Biochemist: The target is ribosome-binding factor A from Novosphingobium aromaticivorans: MAKQQTSPETRSVRLLKVGEQVRHILSELLARQEVHDDVLSAHTVSVTEVRMSPDLRHATVFIKALLGEDEDLVLKALRTNTAFFQREVAQRLRLKYAARLKFLADESFDVASKIETLLADPKVQRDLRDQESDG

The starting minibinder is: SADAAYERHARAFRRLSDGELRQFARALRSPSEREIRRVRTDNPDARRYLRALLALLRDKSPEARRKFAFLRRFLNRLVARERARRARQ

Modelled complex:
């Protein structure tokens, strides 16, 4: 082992940390109703993940409305207020550039039900009752 | 409900040790039968995921390959979210 290489995992941890900071800021703005939007005030909205571009100039913001209620309306309201969110994130993180935010629905909740079905499939479970590896 | 199912999966990853989570992340990044078998855990939910990944990988049918990719992508998402959660602490 003459030389250690920086792993892709190490670089992605940095982006994950910045994404978590953005997620936290957006969550606080929504929880404290600082955005002053009637739709956003009337709904419980979770920011579930923020994925940063490597240059930190773009952020994909995944959201989930409680029980999926009016999620398209919530997304529209978030998009209408994008300039507010971008300004607040830039101010609180003291970033050189205001990251551009893109709001998307978090499809992981719908996927999770399908995953439960997949994991319960007897074909999937039949051949590996105790795992060949010592897990 | 879909929310309850999601939370069960998210909770399973919250219960993994840092070492287990790292091993799981590595196996999902470059999945092979060898890498999946190298993950050591007593966590029953994690073992259930590993069993499913292995079964689908061994099946080799186009349907199993689609299911493998689907499961892998979902688990990668949860691993990434849990690692992000720990990084803010």
């Amino acid at each position: 082992m003459a030389k250690q290489q920086t792993s892709p995992e190490t670089r992605s941890v940095r982006l994950l940390k910045v994404g978590e900071q953005v997620r936290h800021i957006l969550s606080e703005l929504l929880a404290r109703q600082e955005v002053h939007d009637d739709v956003l005030s009337a709904h419980t909205v979770s920011v579930t993940e923020v994925r940063m571009s490597p240059d930190l100039r773009h952020a994909t913001v995944f959201i989930k409305a409680l029980l999926g209620e009016d999620e398209d309306l919530v997304l529209k309201a978030l998009r209408t207020n994008t300039a507010f969110f971008q300004r607040e994130v830039a101010q609180r993180l003291r970033l050189k550039y205001a990251a551009r935010l893109k709001f998307l629905a978090d499809e992981s909740f719908d996927v999770a039900s399908k995953i439960e079905t997949l994991l319960a499939d007897p074909k999937v479970q039949r051949d590996l009752r105790d795992q060949e590896s010592d897990g | 409900s879909a929310d309850a199912a999601y939370e069960r999966h998210a909770r399973a990853f919250r219960r993994l040790s840092d070492g287990e989570l790292r091993q799981f992340a590595r196996a999902l990044r470059s999945p092979s039968e060898r890498e999946i078998r190298r993950v050591r855990t007593d966590n029953p939910d994690a073992r259930r995921y590993l069993r499913a990944l292995l079964a689908l990988l061994r099946d080799k049918s186009p349907e199993a390959r689609r299911k493998f990719a689907f499961l892998r992508r979902f688990l990668n998402r949860l691993v990434a979210r849990e690692r992000a959660r720990r990084a803010r602490q």

Structural biologist: All structures and changes in binding here are predictions, not measurements.

Biochemist: Relative to the starting design, our template, is the D3E variant predicted to bind more tightly or loosely?

Structural biologist: Neither; predicted affinity is about the same. In binder helix 1, Asp3 forms a salt bridge with target Lys64, which the longer glutamate only grazes, while binder Ala2 gains contact with target Phe109. The bridge seems dispensable, and the template stays.

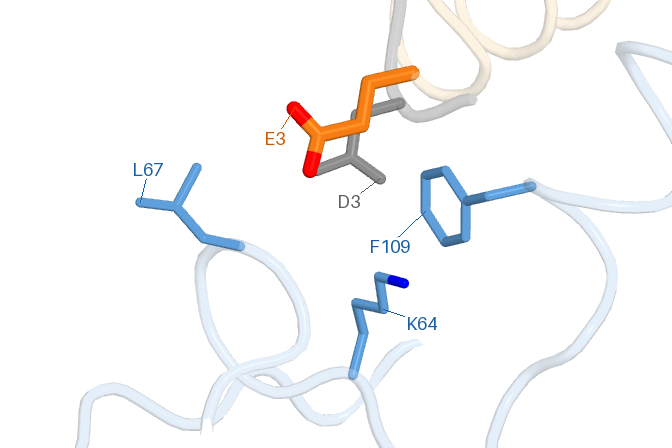
D3E beside target Lys64, Leu67 and Phe109, with the old side chain gray, the new one orange and target residues blue. Dashes in these pictures mark polar contacts in a single prediction; only those that persist from model to model count as bonds in the text.

Biochemist: Does the D42N variant lose affinity?

Structural biologist: No, computed affinity is preserved. Neither side chain at this binder loop position steadily touches the target, so its charge probably matters little. The mutation isn't kept.

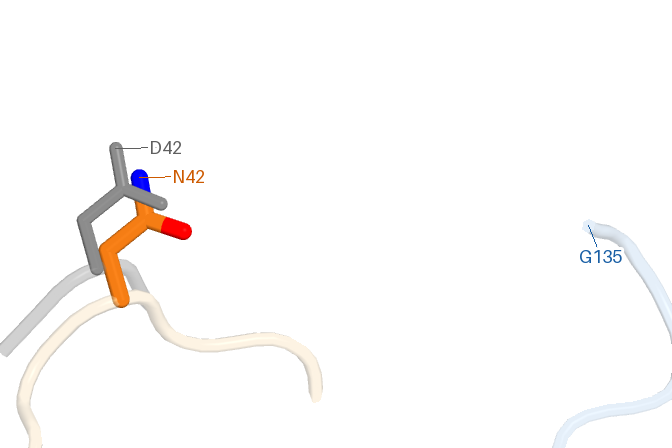
D42N, shown with target Gly135.

Biochemist: Is a variant with A5R, R8E and L54S likely to gain or lose affinity?

Structural biologist: Likely to lose it, so the template stands. In the template, binder Ala5 rests on target Ala112, binder Arg8 pairs with target Glu116, and binder Leu54 brushes target Leu128. Reversing Arg8's charge could repel Glu116, but the variant has no reliable bound model, and no mutation can be singled out.

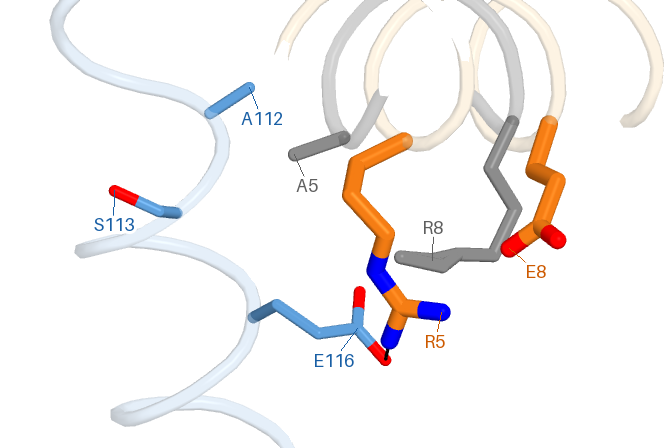
A5R and R8E with target Ala112, Ser113 and Glu116.

Biochemist: Is R29A a tighter or looser binder than the template?

Structural biologist: Neither, by prediction, and it isn't adopted. Alanine removes the salt bridge from binder helix 2 to target Glu9, suggesting that this pair contributes little.

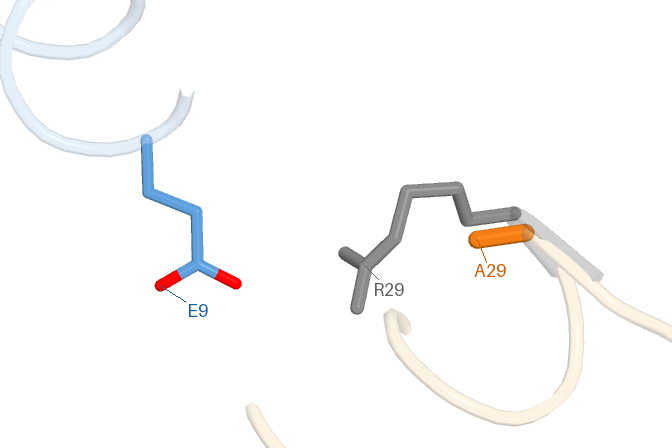
R29A with target Glu9.

Biochemist: Does R47E cost affinity?

Structural biologist: No, modelled affinity holds. Arg47, in binder helix 4, only skims target Asp134, and glutamate makes no lasting contact. That peripheral position may explain why charge reversal is tolerated. The template is unchanged.

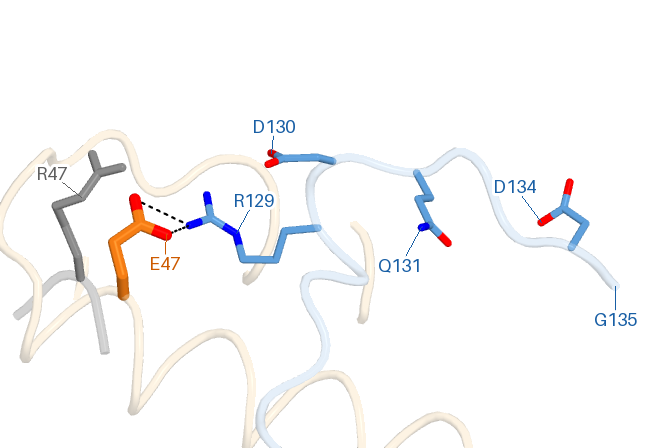
R47E with target Arg129, Asp130 and Asp134.

Biochemist: Would you expect a gain or a loss from A5K, N43E and R83I together?

Structural biologist: Likely neither; predicted affinity holds, as does the template. Binder residue 5 shifts from target Ala112 to Ser113 and Glu116, while the binder's loop residue 43 stays unengaged. In binder helix 5, Ile83 settles against target Leu16, which arginine only grazed. The new contacts bring no evident net benefit.

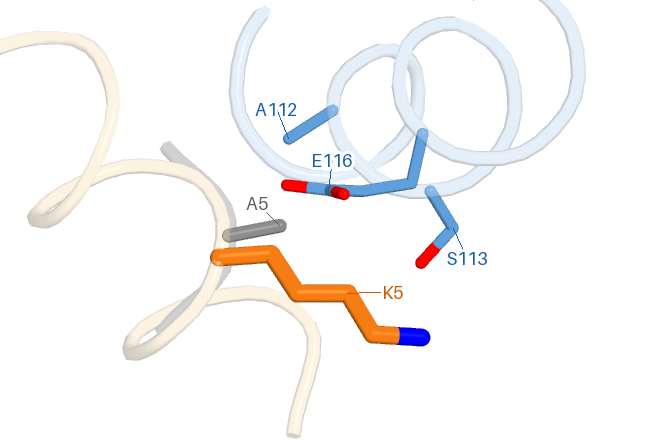
A5K with target Ala112, Ser113 and Glu116.

Biochemist: Is binding tighter or looser with R22A, K67I and F74I?

Structural biologist: Far looser, by prediction, so they are dropped. Binder Arg22 has no steady partner, but Lys67 lies against target Leu118 and pairs with Asp121, while binder Phe74 covers target Val111, Ala112 and Ile115. Isoleucine may cover that hydrophobic patch poorly, though the variant cannot be placed with confidence and the mutations' effects aren't separable.

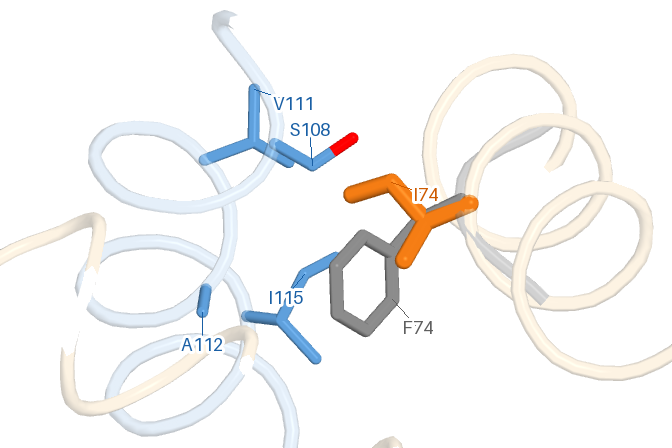
F74I, overlaid on the template's pose, with target Ser108, Val111, Ala112 and Ile115.

Biochemist: Does the R77K variant lose affinity?

Structural biologist: No, predicted affinity is maintained. Binder Arg77 bridges to target Glu49 and hydrogen-bonds to Ser108. Lysine loses both and remains near the target's positive Arg51. A new hydrogen bond from binder Arg58 to target Gln131 might compensate. The template keeps arginine.

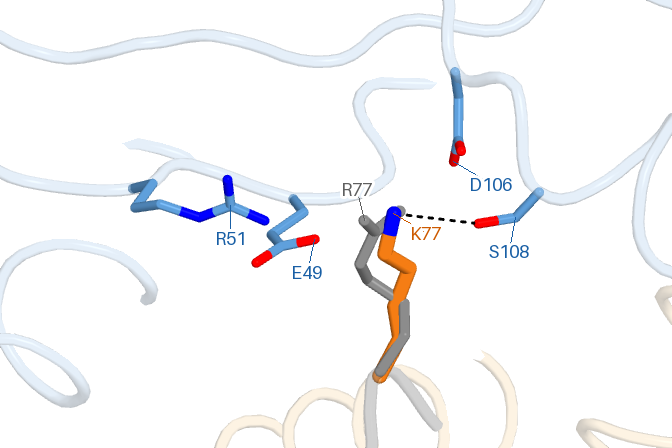
R77K with target Glu49, Arg51, Asp106 and Ser108.

Biochemist: How do you assess A5L, L50V and A84H: gain or loss?

Structural biologist: A large expected loss, so none is kept. Binder Ala5 and Ala84 sit against target Ala112 and Leu16 respectively, while binder Leu50 has no steady target contact. Without a dependable bound structure for the variant, the contacts don't reveal the cause.

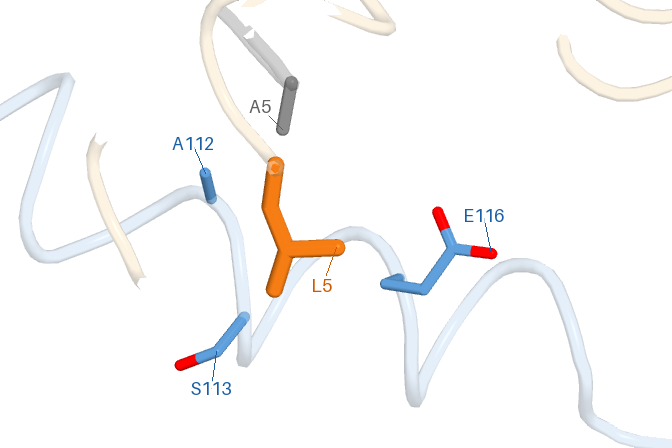
A5L with target Ala112, Ser113 and Glu116.

Biochemist: Does A84K make a tighter or looser binder?

Structural biologist: Neither; computed affinity roughly matches the template's, which stays. Lysine retains alanine's contact with target Leu16 and adds a salt bridge to Glu49. Binder Arg81 meanwhile stops packing against that glutamate, possibly offsetting the addition.

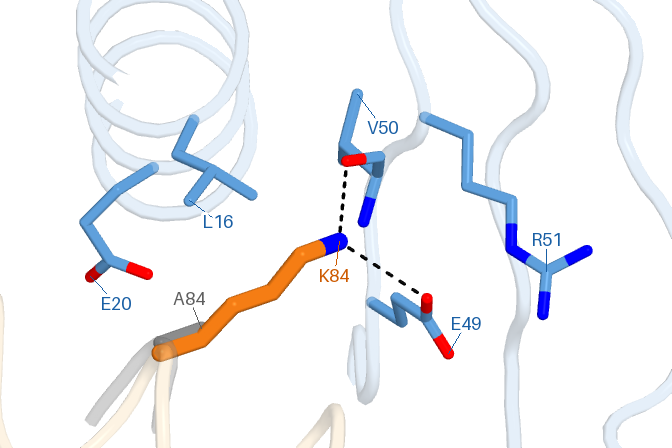
A84K with target Leu16, Glu20 and Glu49.

Biochemist: Is affinity lost with R37L?

Structural biologist: No, it is predicted to hold. In binder helix 3, both arginine and leucine lean on target Glu132, so the positive charge seems unnecessary. The mutation isn't carried forward.

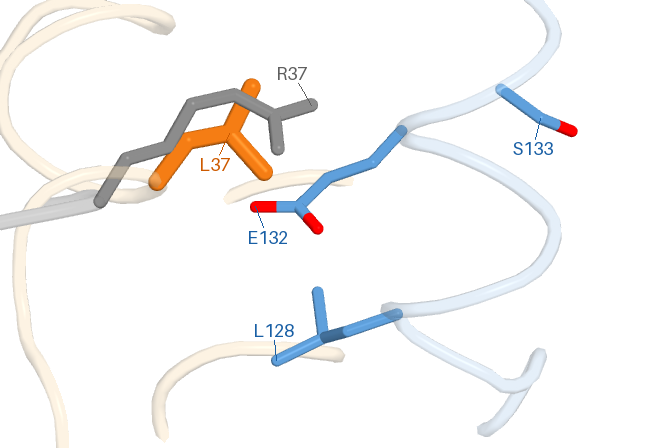
R37L with target Leu128, Glu132 and Ser133.

Biochemist: Is R81Q likely to gain or lose affinity?

Structural biologist: It is predicted to lose a great deal, so arginine stays. From binder helix 5, Arg81 packs against target Glu49 and forms salt bridges with both Glu49 and Asp106. The variant yields no convincing bound arrangement, plausibly because neutral glutamine cannot balance those two acids.

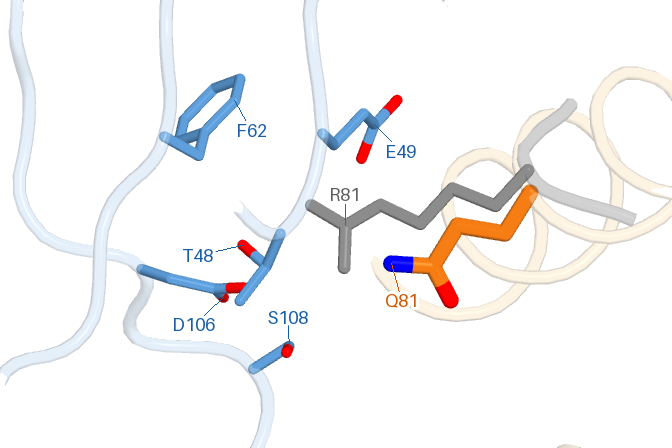
R81Q with target Glu49, Phe62, Asp106 and Ser108.

Biochemist: With Y6M, Y49M and F70E, is the variant tighter or looser?

Structural biologist: Much looser in the prediction, and the template stands. Binder Tyr6 covers target Ser108, Phe109 and Ala112; binder Tyr49 meets target Leu119; and binder Phe70 lies across target Val111, Lys114 and Ile115. Removing three rings and putting a charge by hydrophobic residues could each hurt, but the variant's placement is uncertain.

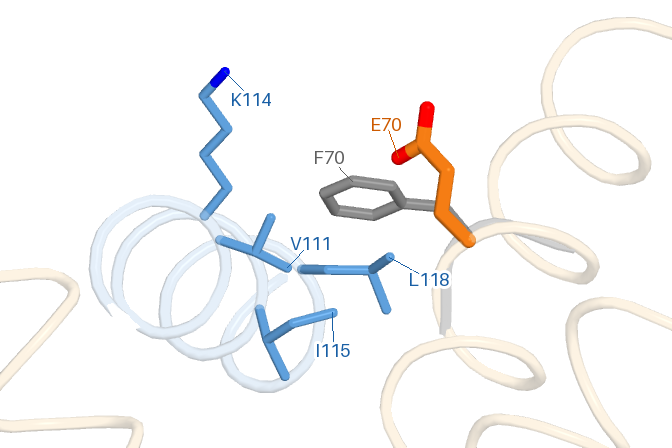
F70E, overlaid on the template's pose, with target Val111, Lys114, Ile115 and Leu118.

Biochemist: Does the A80R variant lose affinity?

Structural biologist: No, it gains predicted affinity and becomes the template. Ala80, in binder helix 5, hardly reaches target Leu16. Arginine extends to a salt bridge with target Glu49 and packs against Arg51. Those contacts apparently outweigh having two positive charges close together.

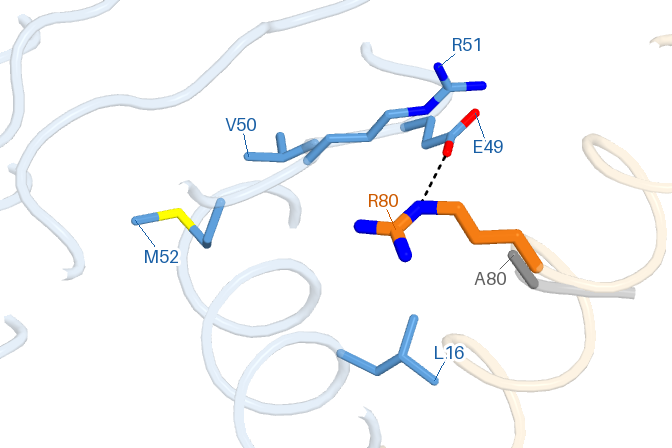
A80R with target Leu16, Glu49 and Arg51.

Biochemist: On that template, would A84F gain or lose affinity?

Structural biologist: It is expected to lose affinity, so alanine stays. Phenylalanine presses on target Leu16 and Glu20, which alanine only brushes, but binder Arg83 loses its packing against Leu16, as does binder Ala55 against target Leu128. Since lysine is tolerated here on the earlier template, a rigid ring may be harder to accommodate than a flexible chain.

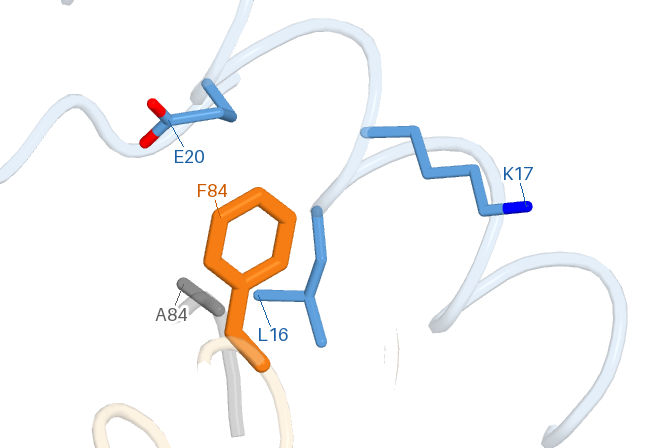
A84F with target Leu16, Lys17 and Glu20.

Biochemist: Is Y6L tighter or looser than the template?

Structural biologist: Far looser, as modelled, and it is discarded. Binder Tyr6 lies against target Ser108 and Phe109, whereas the leucine variant has no trustworthy pose. Hydrophobicity alone seems insufficient; tyrosine's reach, flat ring or hydroxyl may matter.

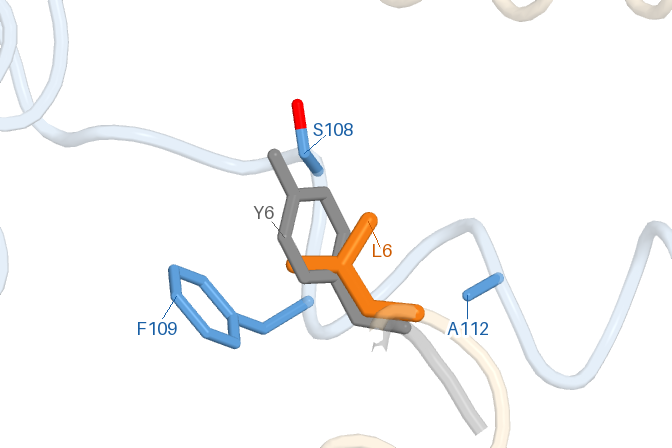
Y6L with target Ser108, Phe109 and Ala112.

Biochemist: Does combining Y6R, F70W and R80H cost affinity?

Structural biologist: Yes, predicted affinity falls, and the template stays. Binder Arg6 keeps tyrosine's partners and hydrogen-bonds to target Ser108. Binder Trp70 gives up phenylalanine's packing, merely grazing target Ile115. Binder His80 touches target Leu16, Glu49 and Arg51, but trades the Glu49 salt bridge for a hydrogen bond. Any of the three could contribute.

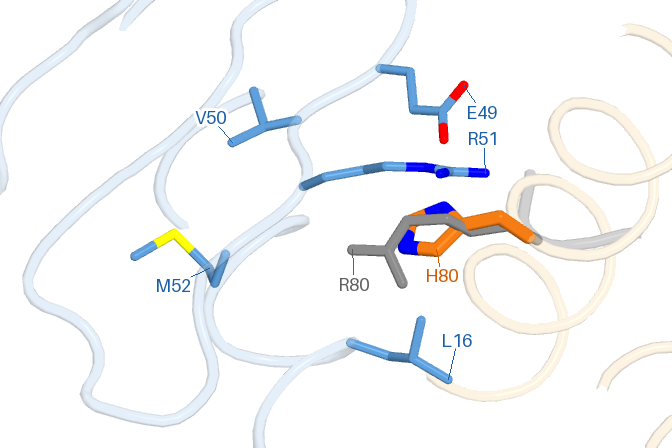
R80H with target Leu16, Glu49 and Arg51.

Biochemist: Is a variant with A2S, A5K and A87L likely to gain or lose affinity?

Structural biologist: A large gain is predicted, making it the template. Binder residue 2, scarcely in contact as alanine, now hydrogen-bonds to target Ser113. Binder Lys5 also bonds to Ser113, and its packing shifts from target Ala112 and Ser113 to Ser113 and Glu116. Binder Leu87 nestles against target Leu16 and Lys17, where alanine only skims Lys17. Both ends of the binder seem better anchored, but credit can't be divided, and A5K also appears in an earlier neutral combination.

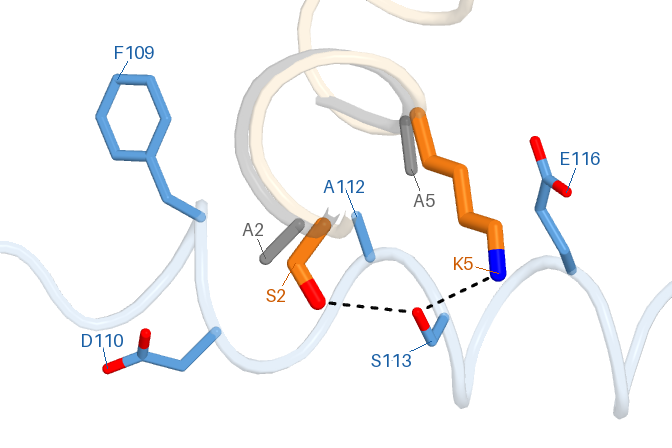
A5K and A2S with target Phe109, Ala112, Ser113 and Glu116.

Biochemist: Which design is best overall?

Structural biologist: The one carrying A2S, A5K, A80R and A87L, with a confidently modelled interface and far better predicted binding than the start: SSDAKYERHARAFRRLSDGELRQFARALRSPSEREIRRVRTDNPDARRYLRALLALLRDKSPEARRKFAFLRRFLNRLVRRERARRLRQ

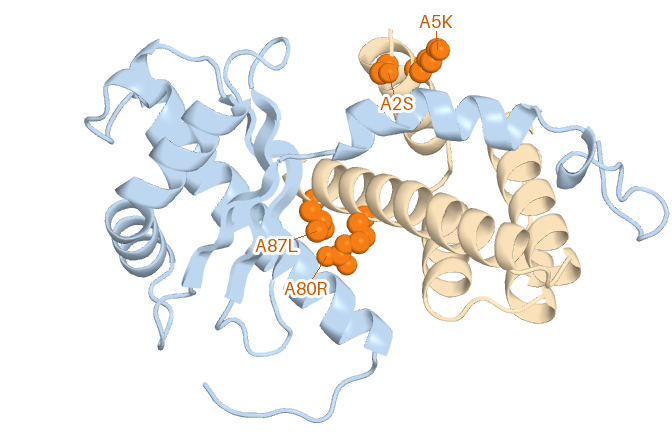
The final complex, with the target pale blue, the binder pale orange and side chains that differ from the start as orange spheres.

Biochemist: What does this target want from a binder?

Structural biologist: The predictions favor hydrophobic cover for target Val111, Ile115, Leu118 and Leu119, supplied by binder Tyr49, Phe70, Leu71 and Phe74, though none of these is mutated alone. Single mutations make a clearer case for binder Tyr6 against target Phe109, and for binder Arg80 and Arg81 by target Glu49, with Arg81 also reaching target Asp106. As a group, hydrogen-bonding side chains at binder positions 2 and 5, facing target Ser113, and leucine at binder position 87, facing target Leu16, are also favored.

On the binder, the predictions argue against neutralizing Arg81, putting leucine at position 6 or phenylalanine at 84, and, less directly, replacing the other interface aromatics. Its charges at positions 29, 37, 42 and 47 appear much freer to vary.